# Side-chain changes in a minibinder for a YdhG-like protein

The target is a YdhG-like domain-containing protein from Bacteroidota, possibly just one domain of it. Its modelled binding site lies mostly on strands and loops, mixing positively charged side chains with aromatic and other nonpolar ones.

Target sequence: MNNRHQWRFNVSQRLMEPGTKAFLEFVRKILIPLPGVTEKMCYNTPAFYVNKKIFCRLREDCETFVVQSIERDKWMEAAPLIFYITDHYLNTDYILVDLKTVSPDDLKSLLLTAWRNRAPKKLLEGYERLTQ

Starting binder, a helical design of 93 residues: GKEEAKQIQKKAVKLALKSGKLSEEEIKEAEDLLEALENDDEQSEELVDRYMDIVEAAKSKEDLKESLQLLFGMGGISFKAVVIIVDNIIELM

In silico complex, binder last:
């Protein structure tokens, strides 16, 4: 029997932990300034979208981040304790990222790539003109 | 509206459960999703809201299908089940 009341209370408490808040502030500083990015709750945790297409979210354990990555095999080969998948993500482009051990530079690279992969072409063309 | 969107999702999941195409694990995943949608809890409402956002923004049938697959895949539902459920949603719309 699934106890959703206790699970939801635990998620709310985990979201308020200082480490989780610091991680989310770092992610927001990277993602929110990017064109088309919005943050909305999904699956009881913060999720990030570009033009309504989800590309990453915090998992309910508040210890892992789910990120779209077409290069996930490279990440998993380089650091399998940090970057991994479970069976549920096997046939997807999603990779799981350990919050406690991922470097800020690796996370930034992964997040920016995920945004580029999901952003519409017009939005990307505008962004690249502004950053050149 | 929102109630109609929820009913479409419920029906799509029920059709997937009847399809005979799901493994035992995928059946459990689909049953859990159906239960969440039948209980008017916060997670159910969030998922329905994100579905409606996608439907409103979609540029084509292909864009709609991809966006919904991305949404449900983020929840950790096995991809085969996601494809079947999303195909059913498209048919019901």
């Amino acid at each position: 029997m699934n106890n959703r009341h206790q699970w939801r209370f635990n998620v709310s408490q985990r979201l308020m932990e200082p480490g989780t808040k610091a991680f989310l502030e770092f992610v927001r500083k990277i993602l929110i300034p990017l064109p088309g990015v919005t943050e909305k709750m999904c699956y009881n945790t913060p999720a990030f979208y570009v033009n309504k297409k989800i590309f990453c979210r915090l998992r309910e354990d508040c210890e892992t981040f789910v990120v779209q990555s077409i290069e996930r095999d490279k990440w998993m080969e380089a650091a399998p304790l940090i970057f991994y998948i479970t069976d549920h993500y096997l046939n997807t482009d999603y990779i799981l990222v350990d919050l406690k051990t991922v470097s800020p530079d690796d996370l930034k690279s992964l997040l920016l790539t995920a945004w580029r992969n999901r952003a519409p072409k017009k939005l990307l063309e505008g962004y690249e003109r502004l950053t050149q | 509206g929102k109630e109609e969107a929820k009913q479409i999702q419920k029906k799509a999941v029920k059709l997937a459960l009847k399809s005979g195409k799901l493994s035992e694990e995928e059946i459990k995943e689909a049953e859990d999703l159906l239960e969440a949608l039948e209980n008017d809890d916060e997670q159910s409402e969030e998922l329905v809201d994100r579905y409606m956002d996608i439907v409103e923004a979609a540029k084509s049938k292909e864009d709609l299908k991809e966006s919904l697959q991305l949404l449900f895949g983020m929840g950790g539902i096995s991809f085969k089940a996601v494809v079947i459920i999303v195909d059913n949603i498209i048919e019901l719309m």

All structures and binding outcomes here are computed, not measured. Each round makes one change to the baseline, the best design so far.

## Round 1: D53G

If D53G goes into the binder, is the complex more or less stable?

Far less stable, by prediction. In helix 3, the binder's Asp53 forms a salt bridge with target Lys40 and rests against target Lys52. The glycine variant cannot be placed reliably. It probably suffers from losing an acid beside these lysines, and glycine may also loosen the helix.

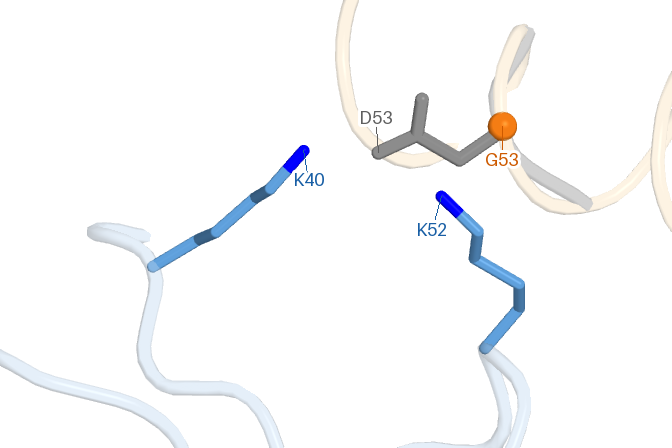
D53G overlaid on the baseline pose, with the old side chain gray, the new residue orange, and target Lys40 and Lys52 blue. Each close-up shows one of several predicted models, with close polar atoms joined by dashes; a bond that most other predictions lack is treated as absent in the text.

## Round 2: E46M

How does E46M affect affinity for the target?

Predicted affinity decreases. Glu46, in binder helix 3, touches target Met41 and Cys42 and hydrogen-bonds to the backbone of target Tyr43 and Asn44. Methionine has similar reach but lacks the polar tip, which may explain why no dependable pose emerges.

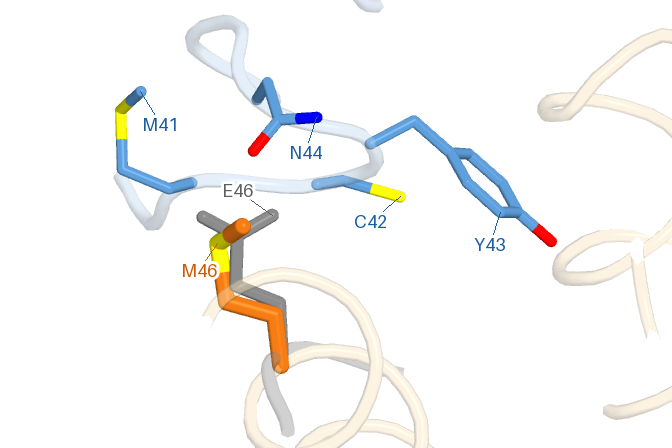
E46M beside target Met41, Cys42, Tyr43 and Asn44.

## Round 3: R50Y

What consequence does R50Y have for binding?

Binding is predicted to become much weaker. Arg50 in binder helix 3 lies against target Lys40, despite their like charges, and against Cys42 and Tyr49. It also hydrogen-bonds to the target's Met41 backbone. The variant's placement is uncertain, but a rigid ring probably cannot reproduce arginine's flexible reach to that backbone.

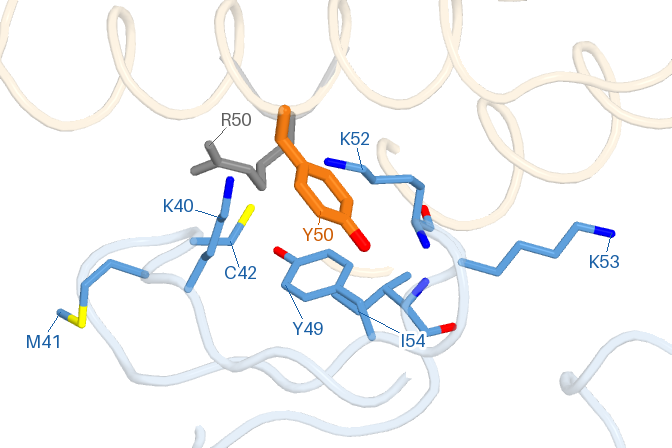
R50Y overlaid on the baseline pose, near target Lys40, Met41, Cys42 and Tyr49.

## Round 4: M74V

Would M74V make the complex more or less stable?

The modelled complex is far less stable. From helix 4, binder Met74 nestles among target Ile54, Phe55, Cys56, Arg57, Val66 and Tyr94, with a backbone hydrogen bond to Arg57. Valine yields no trustworthy pose, and its short, branched side chain seems unable to fill this largely nonpolar pocket.

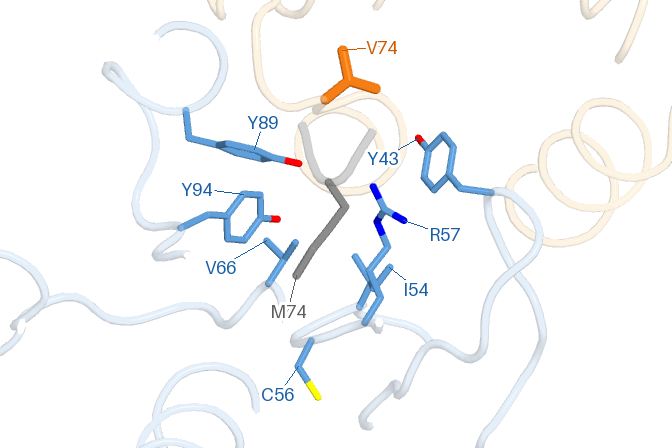
M74V overlaid on the baseline pose, among target Ile54, Cys56, Arg57, Val66 and Tyr94.

## Round 5: E25F

What does E25F do to affinity?

Computed affinity increases. Glu25 in binder helix 2 only grazes target His88, whereas phenylalanine settles against it. An aromatic face plausibly suits the histidine ring better than a flexible acid does. E25F joins the baseline.

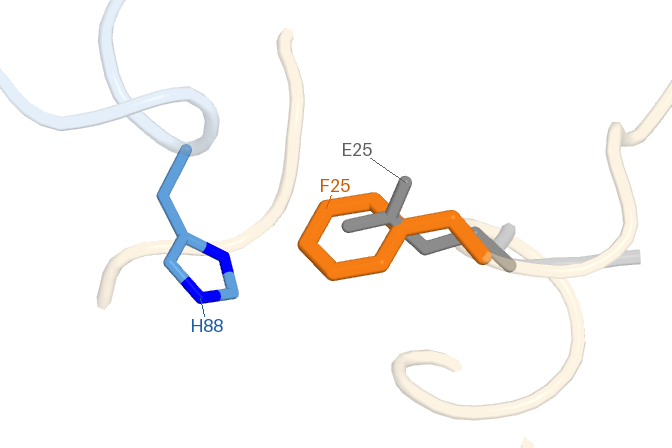
E25F beside target His88.

## Round 6: L47V

How does binding respond to L47V?

It is expected to weaken greatly. Leu47 in binder helix 3 leans on the target's loop residue Tyr43. With valine, the binder has no well-defined placement. The shorter side chain may fall short of the tyrosine, and branching next to the backbone is less favorable in a helix.

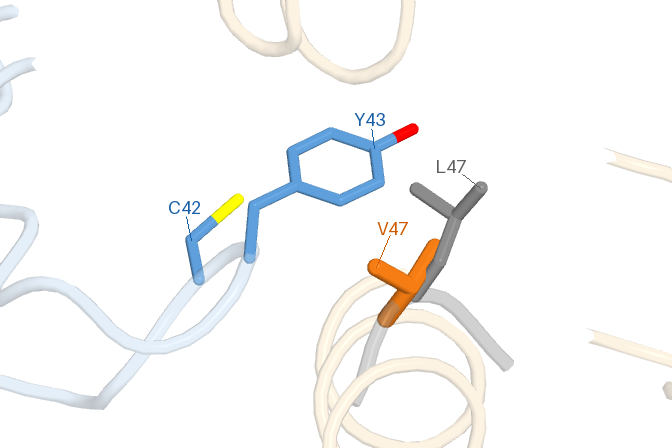
L47V beside target Cys42 and Tyr43.

## Round 7: E46I

With E46I in the binder, does the complex gain or lose stability?

It loses a great deal of predicted stability. Isoleucine cannot make the side-chain hydrogen bonds that tie binder Glu46 to the backbone of target Tyr43 and Asn44. That loss is a likely cause, although the variant gives no reliable structure to inspect.

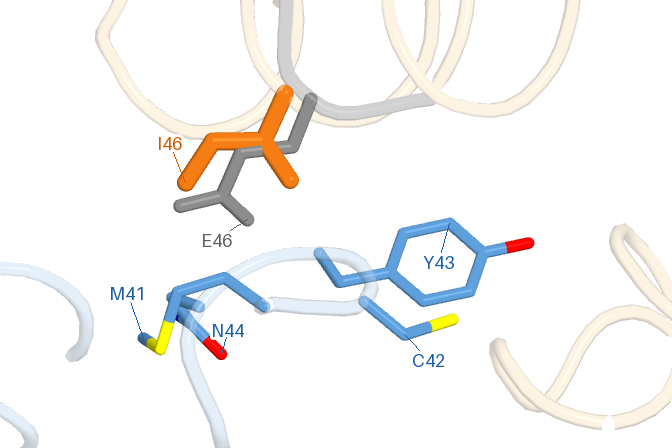
E46I near target Met41, Cys42, Tyr43 and Asn44.

## Round 8: Q43E

What is the effect of Q43E on affinity?

Predicted affinity drops sharply. Gln43 in binder helix 3 sits against target Tyr43, while the glutamate variant finds no convincing pose. The two side chains are nearly the same shape, so negative charge may be unwelcome here, though that contact alone does not explain so large a loss.

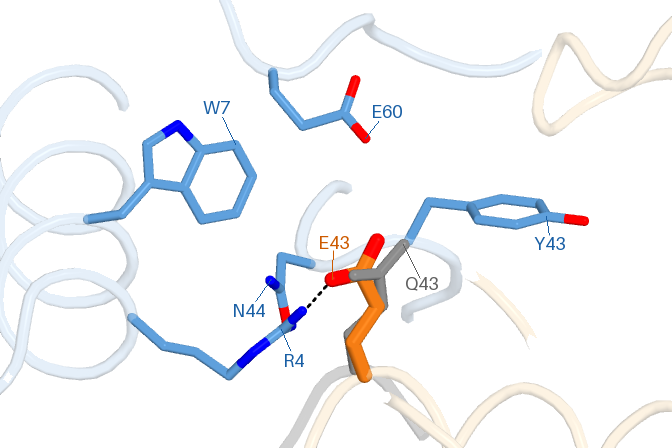
Q43E with target Arg4, Trp7, Tyr43, Asn44 and Glu60.

## Round 9: E29Q

What does E29Q mean for binding?

Modelled binding is essentially unchanged. Glu29 in binder helix 2 hydrogen-bonds to target His88, and glutamine keeps contact without that bond. Elsewhere, hydrogen bonds appear from binder Gln43 to target Asn44 and from binder Ser67 to target Lys53, perhaps compensating. The baseline keeps Glu29.

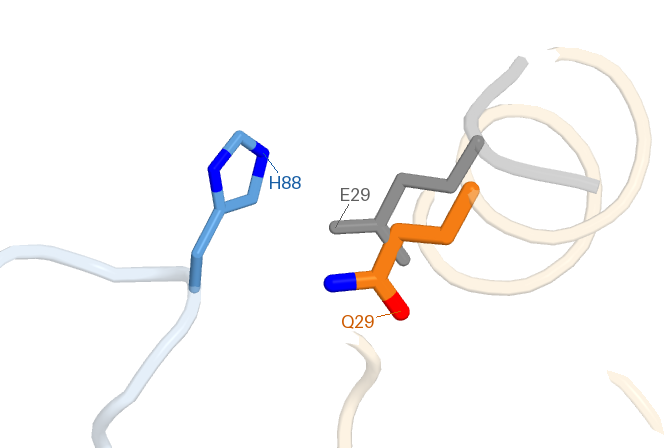
E29Q beside target His88.

## Round 10: D53T

If the binder carries D53T, is the complex more or less stable?

Much less stable, the prediction says. Threonine cannot replace the salt bridge from binder Asp53 to target Lys40, and the variant's pose is unresolved. Since glycine fares badly too, the missing negative charge is a plausible common cause.

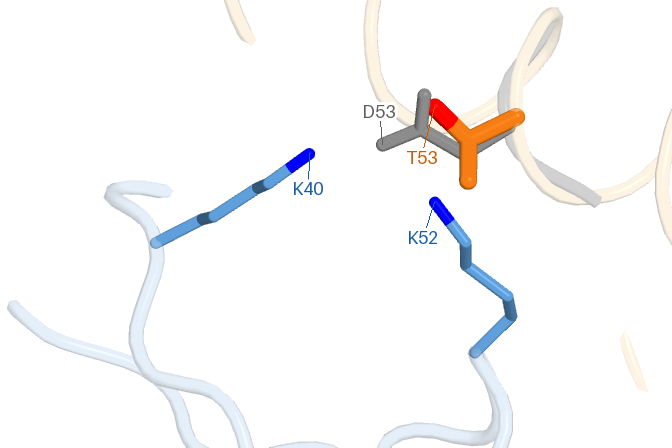
D53T overlaid on the baseline pose, with target Lys40 and Lys52.

## Round 11: Q43H

How does Q43H affect affinity?

There is no discernible effect on computed affinity. Histidine at binder position 43 rests against target Tyr43, as glutamine does. Set beside Q43E, this suggests that the position accepts a different, largely neutral polar group more readily than an acid. Gln43 stays in the baseline.

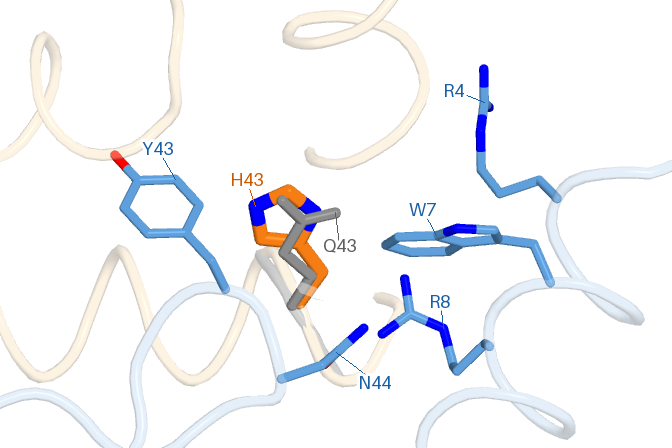
Q43H with target Arg4, Trp7, Arg8, Tyr43 and Asn44.

## Round 12: L70D

What consequence does L70D have for binding?

Binding is predicted to become much stronger. Leu70 in binder helix 4 touches target Tyr94 and Arg118 and makes a backbone hydrogen bond to Tyr94. Aspartate hydrogen-bonds to that tyrosine and forms a salt bridge with the arginine, apparently outweighing the like charge of nearby target Asp93.

Binder Asp53 also gains a salt bridge with target Lys52, and binder Met74 now reaches target Gln68. The baseline becomes E25F/L70D.

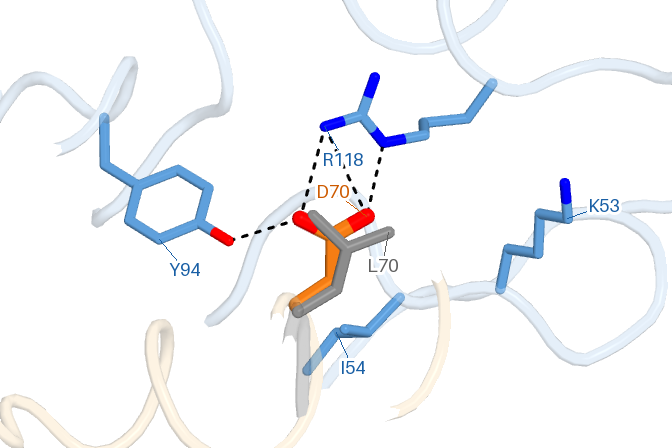
L70D among target Lys53, Ile54, Tyr94 and Arg118.

## Round 13: E46V

Would E46V leave the complex more or less stable?

The computed complex is far less stable. Valine at binder position 46 still touches target Met41, but loses glutamate's contact with Cys42 and its hydrogen bonds to the Tyr43 and Asn44 backbone. Binder Arg50 also parts from target Cys42, and binder Met74 from target Cys56 and Gln68. Those hydrogen bonds may therefore help seat the wider interface.

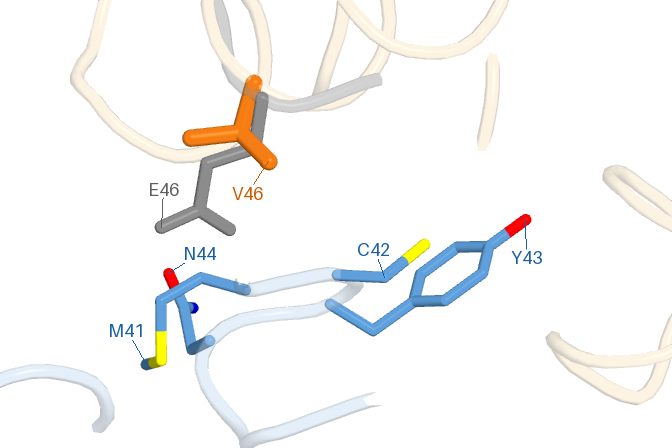
E46V beside target Met41, Cys42, Tyr43 and Asn44.

## Round 14: F79K

What does F79K do to affinity?

Predicted affinity rises greatly. In binder helix 5, both phenylalanine and lysine lie against target Asn91. Binder Phe25 gains contact with target Asp87, while binder Asp53 loses its salt bridge with target Lys40. These shifts do not readily explain the gain, though lysine may suit the polar loop better. F79K is carried forward.

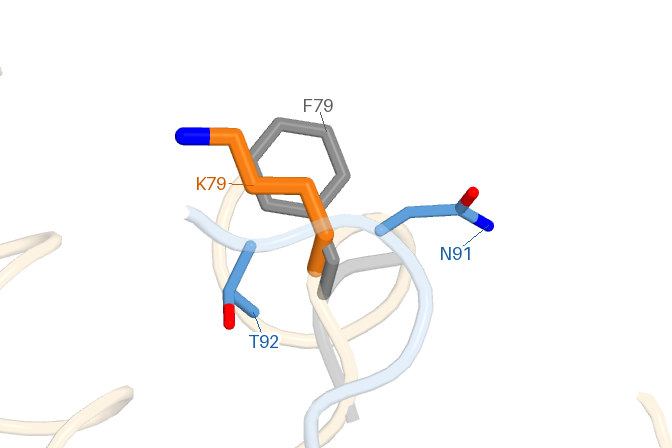
F79K beside target Asn91 and Thr92.

## Round 15: D41P

How does binding respond to D41P?

It is expected to stay about the same. Asp41, in a binder loop, only brushes target Arg4, and proline makes no lasting target contact. There seems little to lose at this peripheral position, and the change is not kept.

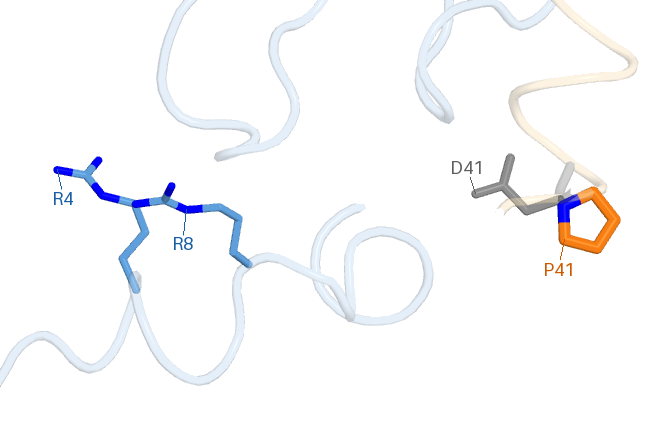
D41P with target Arg4 and Arg8.

## Round 16: E46Q

If E46Q goes into the binder, is the complex more or less stable?

About equally stable, by prediction. Glutamine preserves binder Glu46's contacts with target Met41 and Cys42 and its hydrogen bonds to the Tyr43 and Asn44 backbone. It adds a hydrogen bond to Asn44, and binder Asp53 regains its salt bridge with target Lys40.

Given the losses with methionine, isoleucine and valine, hydrogen bonding appears to matter more here than charge. The baseline retains Glu46.

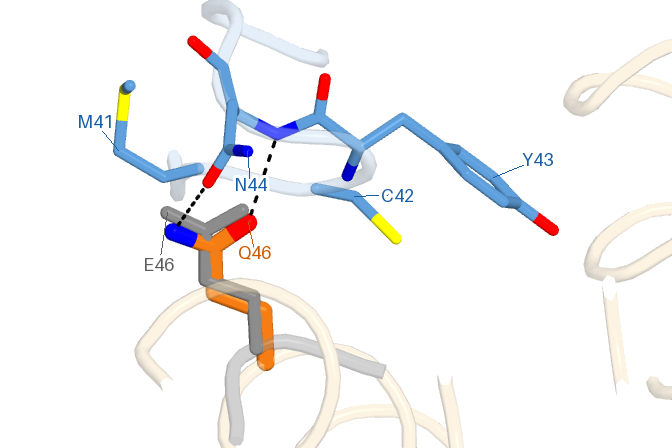
E46Q near target Met41, Cys42, Tyr43 and Asn44.

## Round 17: R50L

What is the effect of R50L on affinity?

Modelled affinity falls steeply. Leucine at binder position 50 still meets target Cys42 and Tyr49, but lacks arginine's contact with Lys40 and hydrogen bond to the Met41 backbone. Binder Glu46 also loses touch with target Cys42. New salt bridges from binder Asp40 to target Arg4 and Arg8 do not make up the difference. As with tyrosine, arginine's long reach and polar tip seem to be what is missing.

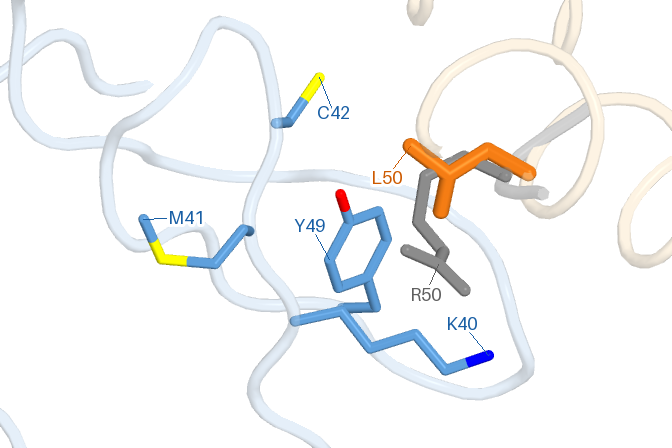
R50L among target Lys40, Met41, Cys42 and Tyr49.

## The resulting design: E25F/L70D/F79K

Which design ranks highest?

E25F/L70D/F79K does, with a confidently modelled interface and much stronger predicted binding than the start.

Its sequence: GKEEAKQIQKKAVKLALKSGKLSEFEIKEAEDLLEALENDDEQSEELVDRYMDIVEAAKSKEDLKESLQDLFGMGGISKKAVVIIVDNIIELM

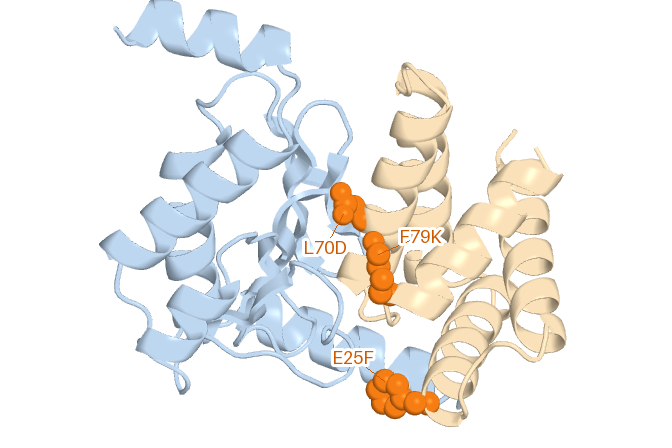
The whole final complex, with the target pale blue, the binder pale orange and the E25F/L70D/F79K side chains as orange spheres.

## What does this target want from a binder?

The predictions favor an interface carried by binder helices 3 and 4. Its nonpolar anchors are a long Met74 in the pocket around target Ile54 and Val66, and Leu47 against target Tyr43. Glutamate or glutamine at binder position 46 and arginine at 50 supply hydrogen bonds to the target backbone. Aspartate is favored at binder position 53, beside the target's lysines, and at 70, opposite target Arg118.

Around this core, the predictions prefer binder Phe25 against target His88 and binder Lys79 against target Asn91. They tolerate glutamine at binder position 29, proline at 41 and histidine at 43.

In the binder, they argue against valine at 47 or 74, nonpolar side chains at 46, tyrosine or leucine at 50, and glycine or threonine at 53. Even on a site rich in positive charge, acids appear to need the right position: aspartate at 70 greatly improves predicted binding, while glutamate at 43 greatly weakens it.